# Substitutions in an antibody Fv against a Marinicauda pacifica OGFr-domain protein

The target, an opioid growth factor receptor (OGFr) conserved domain-containing protein, has the sequence: MLTLGQNEEACVSALLEFLEGEGLPGHGLTIDEILASSNDQLERDHQFIQWVFPNRQPSRFNWSAPVLTEAEIEGICQSGVAAVYLRRALARMRKFYSETDAWMAPKDHNHLRITRILEAAALLLGIDEARRFLHFVEERVSNGETPVS

The starting Fv has the sequence: VH: QVQLVQSGAEVKKPGSSVKVSCKASGGTFSNNWYSWVRQAPGQGLEWMGWIYTLDGGTNYAQKFQGRVIITADESSNTAYMELNSLKSEDTAVYYCAKELSKKKRKKGKITYDYNIIWGQGTMVTVSS VL: DIVLTQTPLSLPVSLGDQASISCRSSQSLTFLSLFILYHWYLQKPGQSPKLLIYKRPNHYSGVPDRFSGSGSGTDFTLKISRVEAEDLGVYFCSQDHVLEVGTFGAGTKLELK

Structure prediction before any mutation:
């Protein structure tokens, strides 16, 4: 008699382990440490976004950037721990965009970051989570409120 | 007042290269987007690529990938476009353009005024 | 690369006519759409292009009120309520953003009948 595949041994990957709180391969930083970084540190760090908010986009030229596989998507979507960290990451980025305003220029590298955040949220947490973040960004742009920091 | 002044016209042989300069004055050079656009005689505008002067990041239109190199020299406030392996079809006016945005604050709201400043154009003629 | 399909390519008018020029982007609607810049330019013979409308509805400084920009999603339109002689020339739509190289439409020649 074949048993149903209730095996929780879906693809184990460095990316899933990172999103569950383990340190980055080779770097040692945890997602907790990244989320605790200051706004200036997050602005200057051009690598964290690809690990915290991964997507399916293959790199053409560079890179160590992770590219999500279907097995990784399934594993992350089934991980309650990863979901908690991803929602905390979304909250941290909302804080960042609430407290800064340079990204509201017509053209800014944060436009790439926000796009990636939305894509990862839709893929890994669901479209409603992505829509909430999108509405936050749209509201911030239309209101132009003075930054808190 | 921001100005972009480009290098003078050039005549080139097929297979050679050209490097056009675009000197910015009257504003800041760093942390800006500089684009290169060309227009063959009687034809439309054709976007070649851009450079972001804060980190030197570039992006090139597929048509020019592998033939175009866009660079910037902050010490001279000058952007450059080099086009290699020239063909007669590369005969065109080459423009640089700088995006200019200015933050405005009105009662806690932040908006941006926007402009694109164009250089005067550089005619490059490729003939045998 | 993204393609902008501009229509019509030639627009013969009489002075005082309304004119309308359309542009459609091949870009799929994505979250990127939030940050895409859509512009309109006028180019007269022997001159650099001049910005008319930026970020779709916004007038550039000094552009007459008879020009208006509109649109949503991947479509945007330039309208001239009453064409004057100084409005003759070639109009280009453009799309720009950080992820990809910008693009121009093929142009619309606004000319007298």
């Amino acid at each position: 008699m074949l048993t149903l595949g209730q095996n929780e041994e879906a693809c184990v990957s460095a990316l899933l382990e990172f999103l569950e709180g383990e340190g980055l391969p080779g770097h040692g930083l945890t997602i907790d440490e990244i989320l605790a970084s200051s706004n200036d540190q997050l602005e200057r760090d051009h690598q964290f976004i690809q690990w915290v908010f991964p997507n399916r986009q293959p790199s053409r030229f560079n890179w160590s950037a992770p590219v999500l596989t279907e097995a990784e998507i399934e594993g992350i979507c089934q991980s309650g721990v990863a979901a908690v960290y991803l929602r905390r990451a979304l909250a941290r980025m909302r804080k960042f965009y609430s407290e800064t305003d340079a990204w509201m220029a017509p053209k800014d590298h944060n436009h790439l970051r926000i796009t990636r955040i939305l894509e990862a949220a839709a893929l890994l947490l669901g479209i409603d989570e992505a829509r909430r973040f999108l509405h936050f960004v749209e509201e911030r742009v239309s209101n132009g409120e003075t930054p808190v920091s | 007042q921001v100005q972009l002044v480009q290098s003078g016209a050039e005549v080139k042989k097929p297979g050679s290269s050209v490097k056009v300069s675009c000197k910015a004055s009257g504003g800041t050079f760093s942390n800006n987007w500089y684009s290169w656009v060309r227009q063959a005689p009687g034809q439309g505008l054709e976007w070649m690529g851009w450079i972001y002067t804060l980190d030197g990041g570039t992006n090139y239109a597929q048509k020019f990938q592998g033939r175009v190199i866009i660079t910037a020299d902050e010490s001279s406030n000058t952007a450059y476009m080099e086009l290699n392996s020239l063909k007669s079809e590369d005969t065109a006016v080459y423009y640089c353009a700088k995006e200019l945005s200015k933050k405005k604050r009105k009662k806690g709201k932040i908006t941006y005024d926007y402009n694109i400043i164009w250089g005067q154009g550089t005619m490059v003629t490729v003939s045998s | 690369d993204i393609v902008l399909t501009q229509t019509p390519l030639s627009l013969p008018v009489s002075l005082g006519d309304q004119a309308s020029i359309s542009c459609r982007s091949s870009q799929s609607l994505t979250f990127l759409s939030l940050f895409i810049l859509y512009h309109w330019y006028l180019q007269k013979p022997g001159q650099s292009p001049k910005l008319l409308i930026y970020k779709r509805p916004n007038h550039y400084s000094g552009v007459p009120d008879r020009f208006s920009g509109s649109g949503s999603g991947t479509d945007f339109t330039l309208k001239i309520s009453r064409v004057e002689a100084e409005d003759l020339g070639v109009y280009f739509c453009s799309q720009d953003h950080v992820l990809e190289v910008g693009t121009f439409g093929a142009g619309t020649k606004l000319e007298l009948k």

Binder residues are prefixed HC (heavy chain) or LC (light chain), and unprefixed residues belong to the target. Numbering is sequential along each chain. All structures and binding changes are predictions rather than measurements.

The site combines helical surface with the loop containing P106 and K107. Initially, CDR-H3 lies across D101, M104, P106 and G144, while hydrophobic LC residues meet the helix running from H111 to E119. HC E99 and LC D96 form salt bridges with K107. Each design is compared with its parent, the best design so far.

## 1. HC I110->V

The predicted outcome of HC I110->V is no real change in binding. This CDR-H3 isoleucine packs against D101, M104 and G144. Valine, one carbon smaller, retains only the D101 packing and the backbone hydrogen bond to G144, suggesting that the other packing contributes little. The parent is kept.

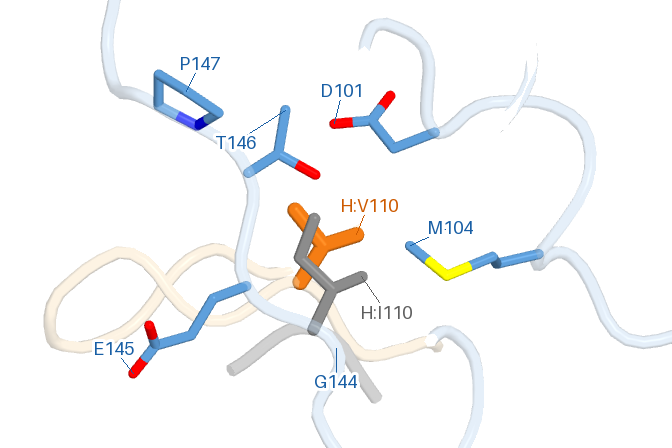
HC I110->V near D101, M104 and G144, with the old side chain gray, the new one orange and target residues blue. Here and below, any dashes link polar atoms that lie close in one sampled model; the discussion ignores those that don't recur across predictions.

## 2. HC E99->V and HC I110->K

With HC E99->V and HC I110->K included, the binder is expected to underperform the parent, which stays. No reliable pose emerges. Within CDR-H3, valine cannot preserve the salt bridge to K107, and lysine introduces charge where isoleucine lies against M104. Either could be responsible.

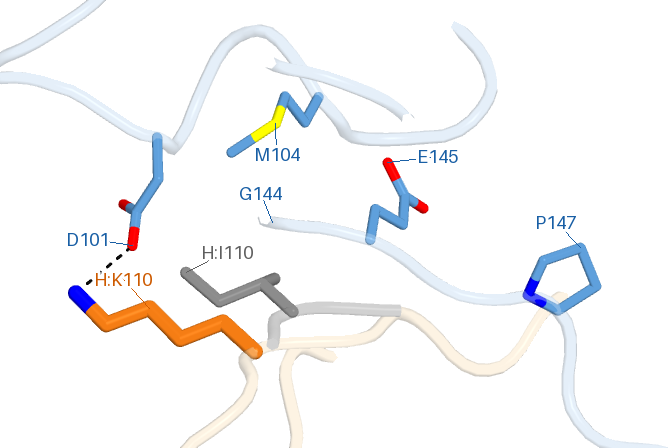
HC I110->K with D101, M104 and G144.

## 3. LC F35->I and LC L99->R

When LC F35->I and LC L99->R enter the binder, predicted affinity falls. In the parent, the CDR-L1 phenylalanine contacts H111 and I114, and the CDR-L3 leucine contacts L112. Losing the ring or placing a long cation beside L112 could disrupt this packing, but the pose is too uncertain to tell. Neither is retained.

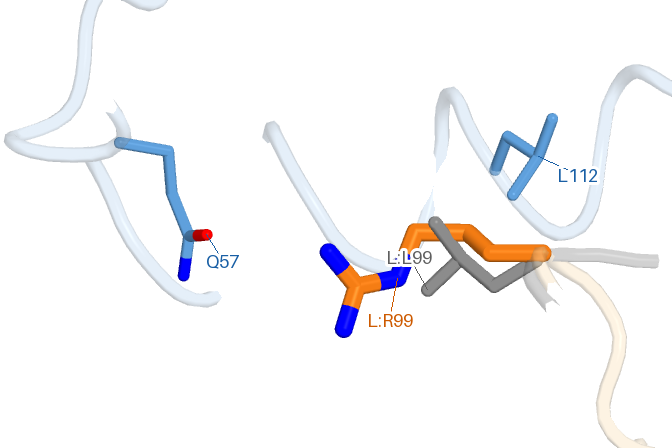
LC L99->R near Q57 and L112, with the variant superimposed on the parent's pose.

## 4. LC D96->H

LC D96->H gives a predicted loss of binding and is discarded. The CDR-L3 aspartate pairs with K107, whereas histidine is bulkier and mostly neutral. The variant cannot be placed with confidence, but this single substitution suggests that K107 needs its acidic LC partner.

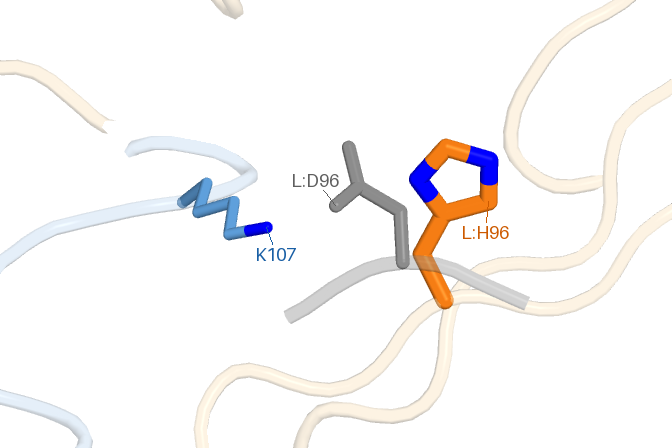
LC D96->H beside K107.

## 5. HC E99->D and LC L34->I

Carrying HC E99->D and LC L34->I, the binder is expected to outbind the parent. The shorter acid preserves both the packing and the salt bridge with K107. In CDR-L1, leucine only grazes L134, V137 and E138, whereas the β-branched isoleucine settles against V137 and E138. That closer fit may explain the gain, although the substitutions are not tested separately. Both carry forward.

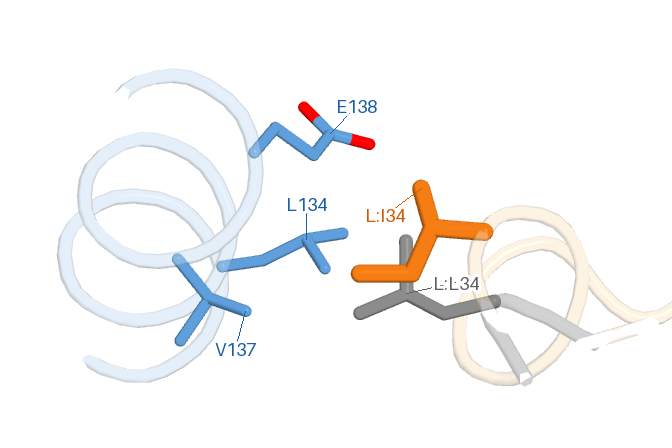
LC L34->I with L134, V137 and E138.

## 6. HC Y112->V and LC Y54->I

Introducing HC Y112->V and LC Y54->I lowers predicted affinity. The CDR-H3 tyrosine spans M104, A105 and P106, but valine reaches only A105. The LC framework position loses its marginal contact with P106. The pose shifts, bringing HC W33 against D108 and H109, which apparently does not compensate for reduced aromatic cover of P106. The parent stands.

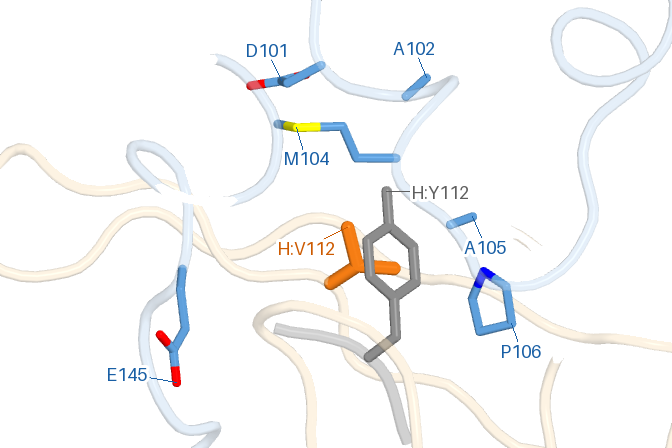
HC Y112->V with M104, A105 and P106.

## 7. HC W33->F and LC L99->N

The computed outcome of HC W33->F and LC L99->N is a gain in binding. In CDR-H1, tryptophan packs against K107 alone, while the smaller phenylalanine also meets D108 and H109. In CDR-L3, asparagine gives up leucine's contact with L112 but stays against T115 and hydrogen-bonds to it, as suits an amide beside a hydroxyl-bearing residue.

Nearby, LC L32 gains I114 and L118, and LC I34 gains V141. The benefit may therefore be spread across the interface and cannot be assigned to either substitution. This design becomes the parent.

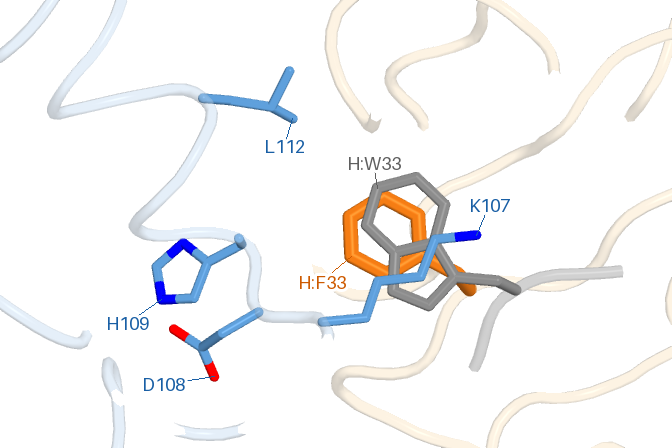
HC W33->F with K107, D108 and H109.

## 8. HC G57->E

With HC G57->E, predicted binding tracks the parent closely. The CDR-H2 glycine has no stable target contact. Glutamate reaches F61, and HC N59 gains a hydrogen bond to R60. These peripheral contacts may be too exposed to add much, and the substitution is not adopted.

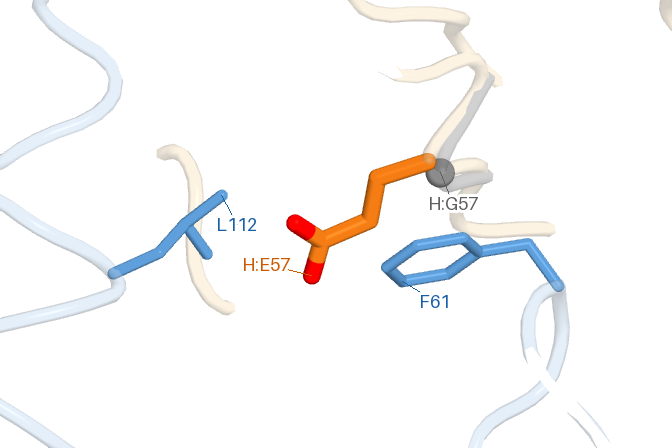
HC G57->E with F61 and L112.

## 9. HC L54->G

When HC L54->G is introduced, predicted affinity rises. The CDR-H2 leucine makes no consistent contact, whereas glycine forms a backbone hydrogen bond to H46. Removing the side chain plausibly lets the loop approach more closely or adopt a conformation that other residues disfavor. Elsewhere, LC K55 gains a salt bridge with E145. The substitution carries forward.

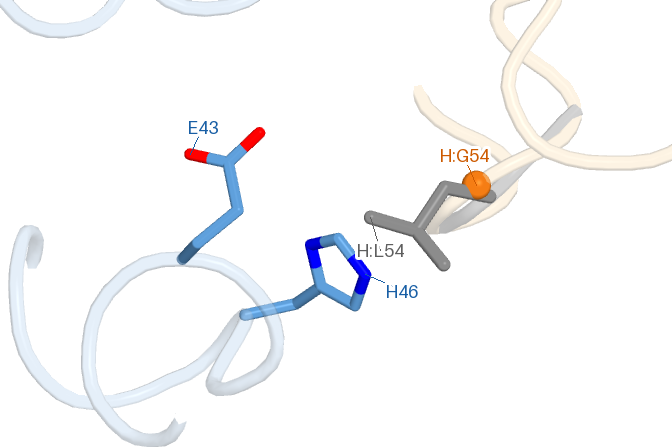
HC L54->G near E43 and H46.

## 10. HC G54->I

HC G54->I results in a predicted loss of binding. The hydrogen bond to H46 disappears, and isoleucine finds no steady partner. HC F33 also loses H109, although HC N31 gains a hydrogen bond to the K107 backbone. As with leucine, a bulky side chain appears to hold the loop away from H46. Glycine is kept.

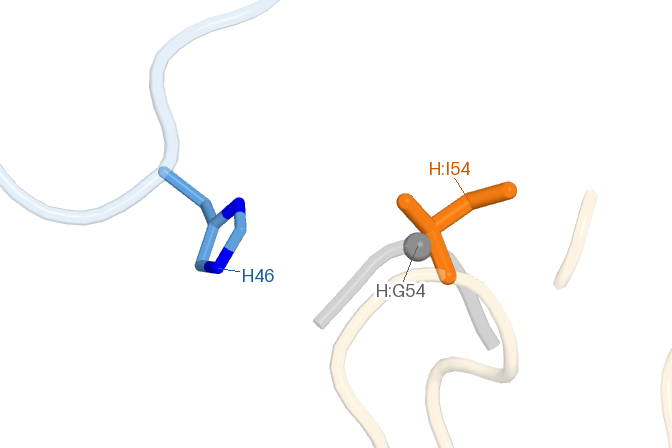
HC G54->I near H46.

## 11. HC G54->S and LC F35->N

A binder containing HC G54->S and LC F35->N is expected to fall far below the parent. Serine merely brushes H46, without the hydrogen bond. LC F35 by now packs among W103, H111, V137 and V141, and the small, polar asparagine retains only slight contact with H111.

LC F31 and LC L32 both lose L118, and LC L32 also loses T115, while LC D96 adds packing against K107. Vacating a largely hydrophobic pocket probably loosens CDR-L1, though the serine may share responsibility. Both are discarded.

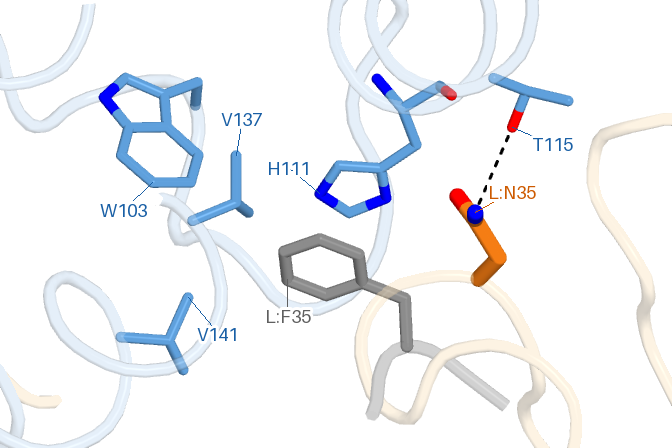
LC F35->N with W103, H111, V137 and V141.

## 12. LC V98->G

With LC V98->G, predicted affinity falls sharply, and the parent remains. This CDR-L3 valine sits among K107, H111 and L112, where the target's loop meets its helix. The variant has no dependable pose, but glycine would presumably leave a cavity and make CDR-L3 more flexible.

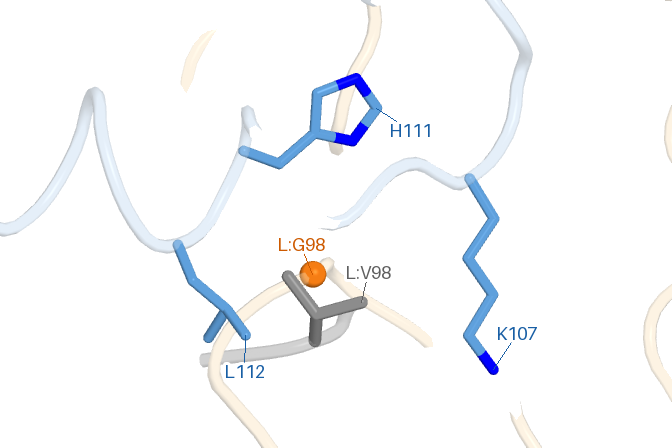
LC V98->G, overlaid on the parent's pose, with K107, H111 and L112.

## 13. HC T111->R and HC Y112->N

The modelled outcome of HC T111->R and HC Y112->N is weaker binding. Threonine lightly touches T146, and arginine makes no lasting contact. Asparagine keeps P106 but loses tyrosine's packing on M104 and A105 and its hydrogen bond to the D101 backbone. HC K103 adds packing against D101. As in design 6, a shorter residue seems unable to span this surface, although both designs include a second substitution. The parent is unchanged.

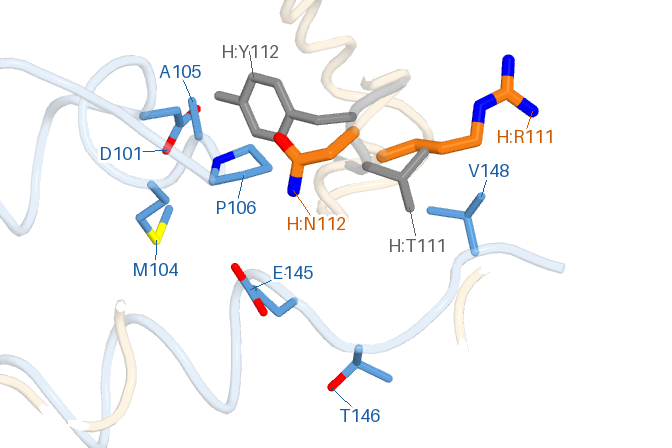
HC T111->R and HC Y112->N with D101, M104, A105, P106 and T146.

## 14. HC G54->H and HC D55->K

With HC G54->H and HC D55->K present, the binder is predicted to trail the parent. Histidine loses the backbone hydrogen bond to H46, and lysine trades aspartate's packing on H46 for glancing contacts with H46 and F61. HC N59 gains R60 and LC L37 gains K107, while LC K55 loses P106. Added bulk, charge reversal or both may unseat CDR-H2. Neither substitution is kept.

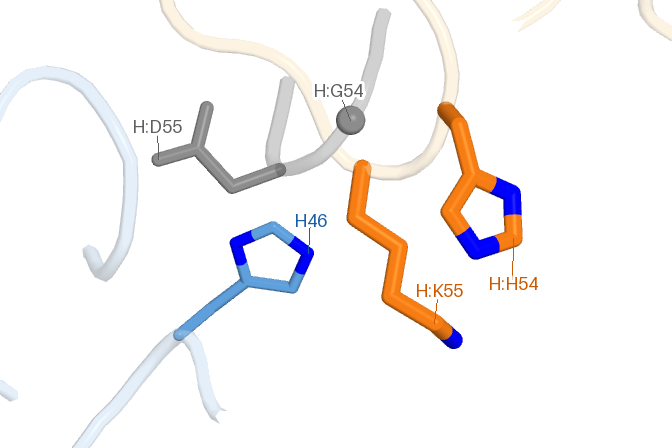
HC G54->H and HC D55->K near H46.

## Final design and target preferences

Design 9 is the best overall, combining HC W33->F, HC L54->G, HC E99->D, LC L34->I and LC L99->N. Its predicted binding is far better than that of the starting Fv, and its interface is modelled with moderate confidence.

Its sequence is: VH: QVQLVQSGAEVKKPGSSVKVSCKASGGTFSNNFYSWVRQAPGQGLEWMGWIYTGDGGTNYAQKFQGRVIITADESSNTAYMELNSLKSEDTAVYYCAKDLSKKKRKKGKITYDYNIIWGQGTMVTVSS VL: DIVLTQTPLSLPVSLGDQASISCRSSQSLTFLSIFILYHWYLQKPGQSPKLLIYKRPNHYSGVPDRFSGSGSGTDFTLKISRVEAEDLGVYFCSQDHVNEVGTFGAGTKLELK

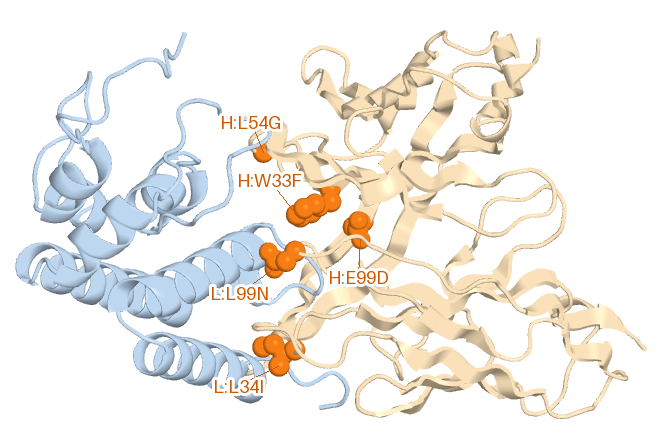
The final complex, with the target pale blue, the binder pale orange and side chains that differ from the start as orange spheres.

The predictions favor acids at LC 96 and HC 99 around K107, with a compact hydrophobic residue at LC 98 against K107, H111 and L112. They also favor aromatic rings at HC 112, across M104 to P106, and at LC 35, among W103, H111, V137 and V141. At HC 54, glycine is the only residue tried that hydrogen-bonds to H46.

Phenylalanine at HC 33 beside H109, isoleucine at LC 34 beside E138 and V141, and asparagine at LC 99 beside T115 are favored within paired substitutions. Valine at HC 110 and glutamate at HC 57 make little predicted difference. The models argue against removing either acid near K107, stripping the LC 98 side chain, adding a side chain at HC 54 and, on evidence from pairs only, shrinking the rings at HC 112 or LC 35.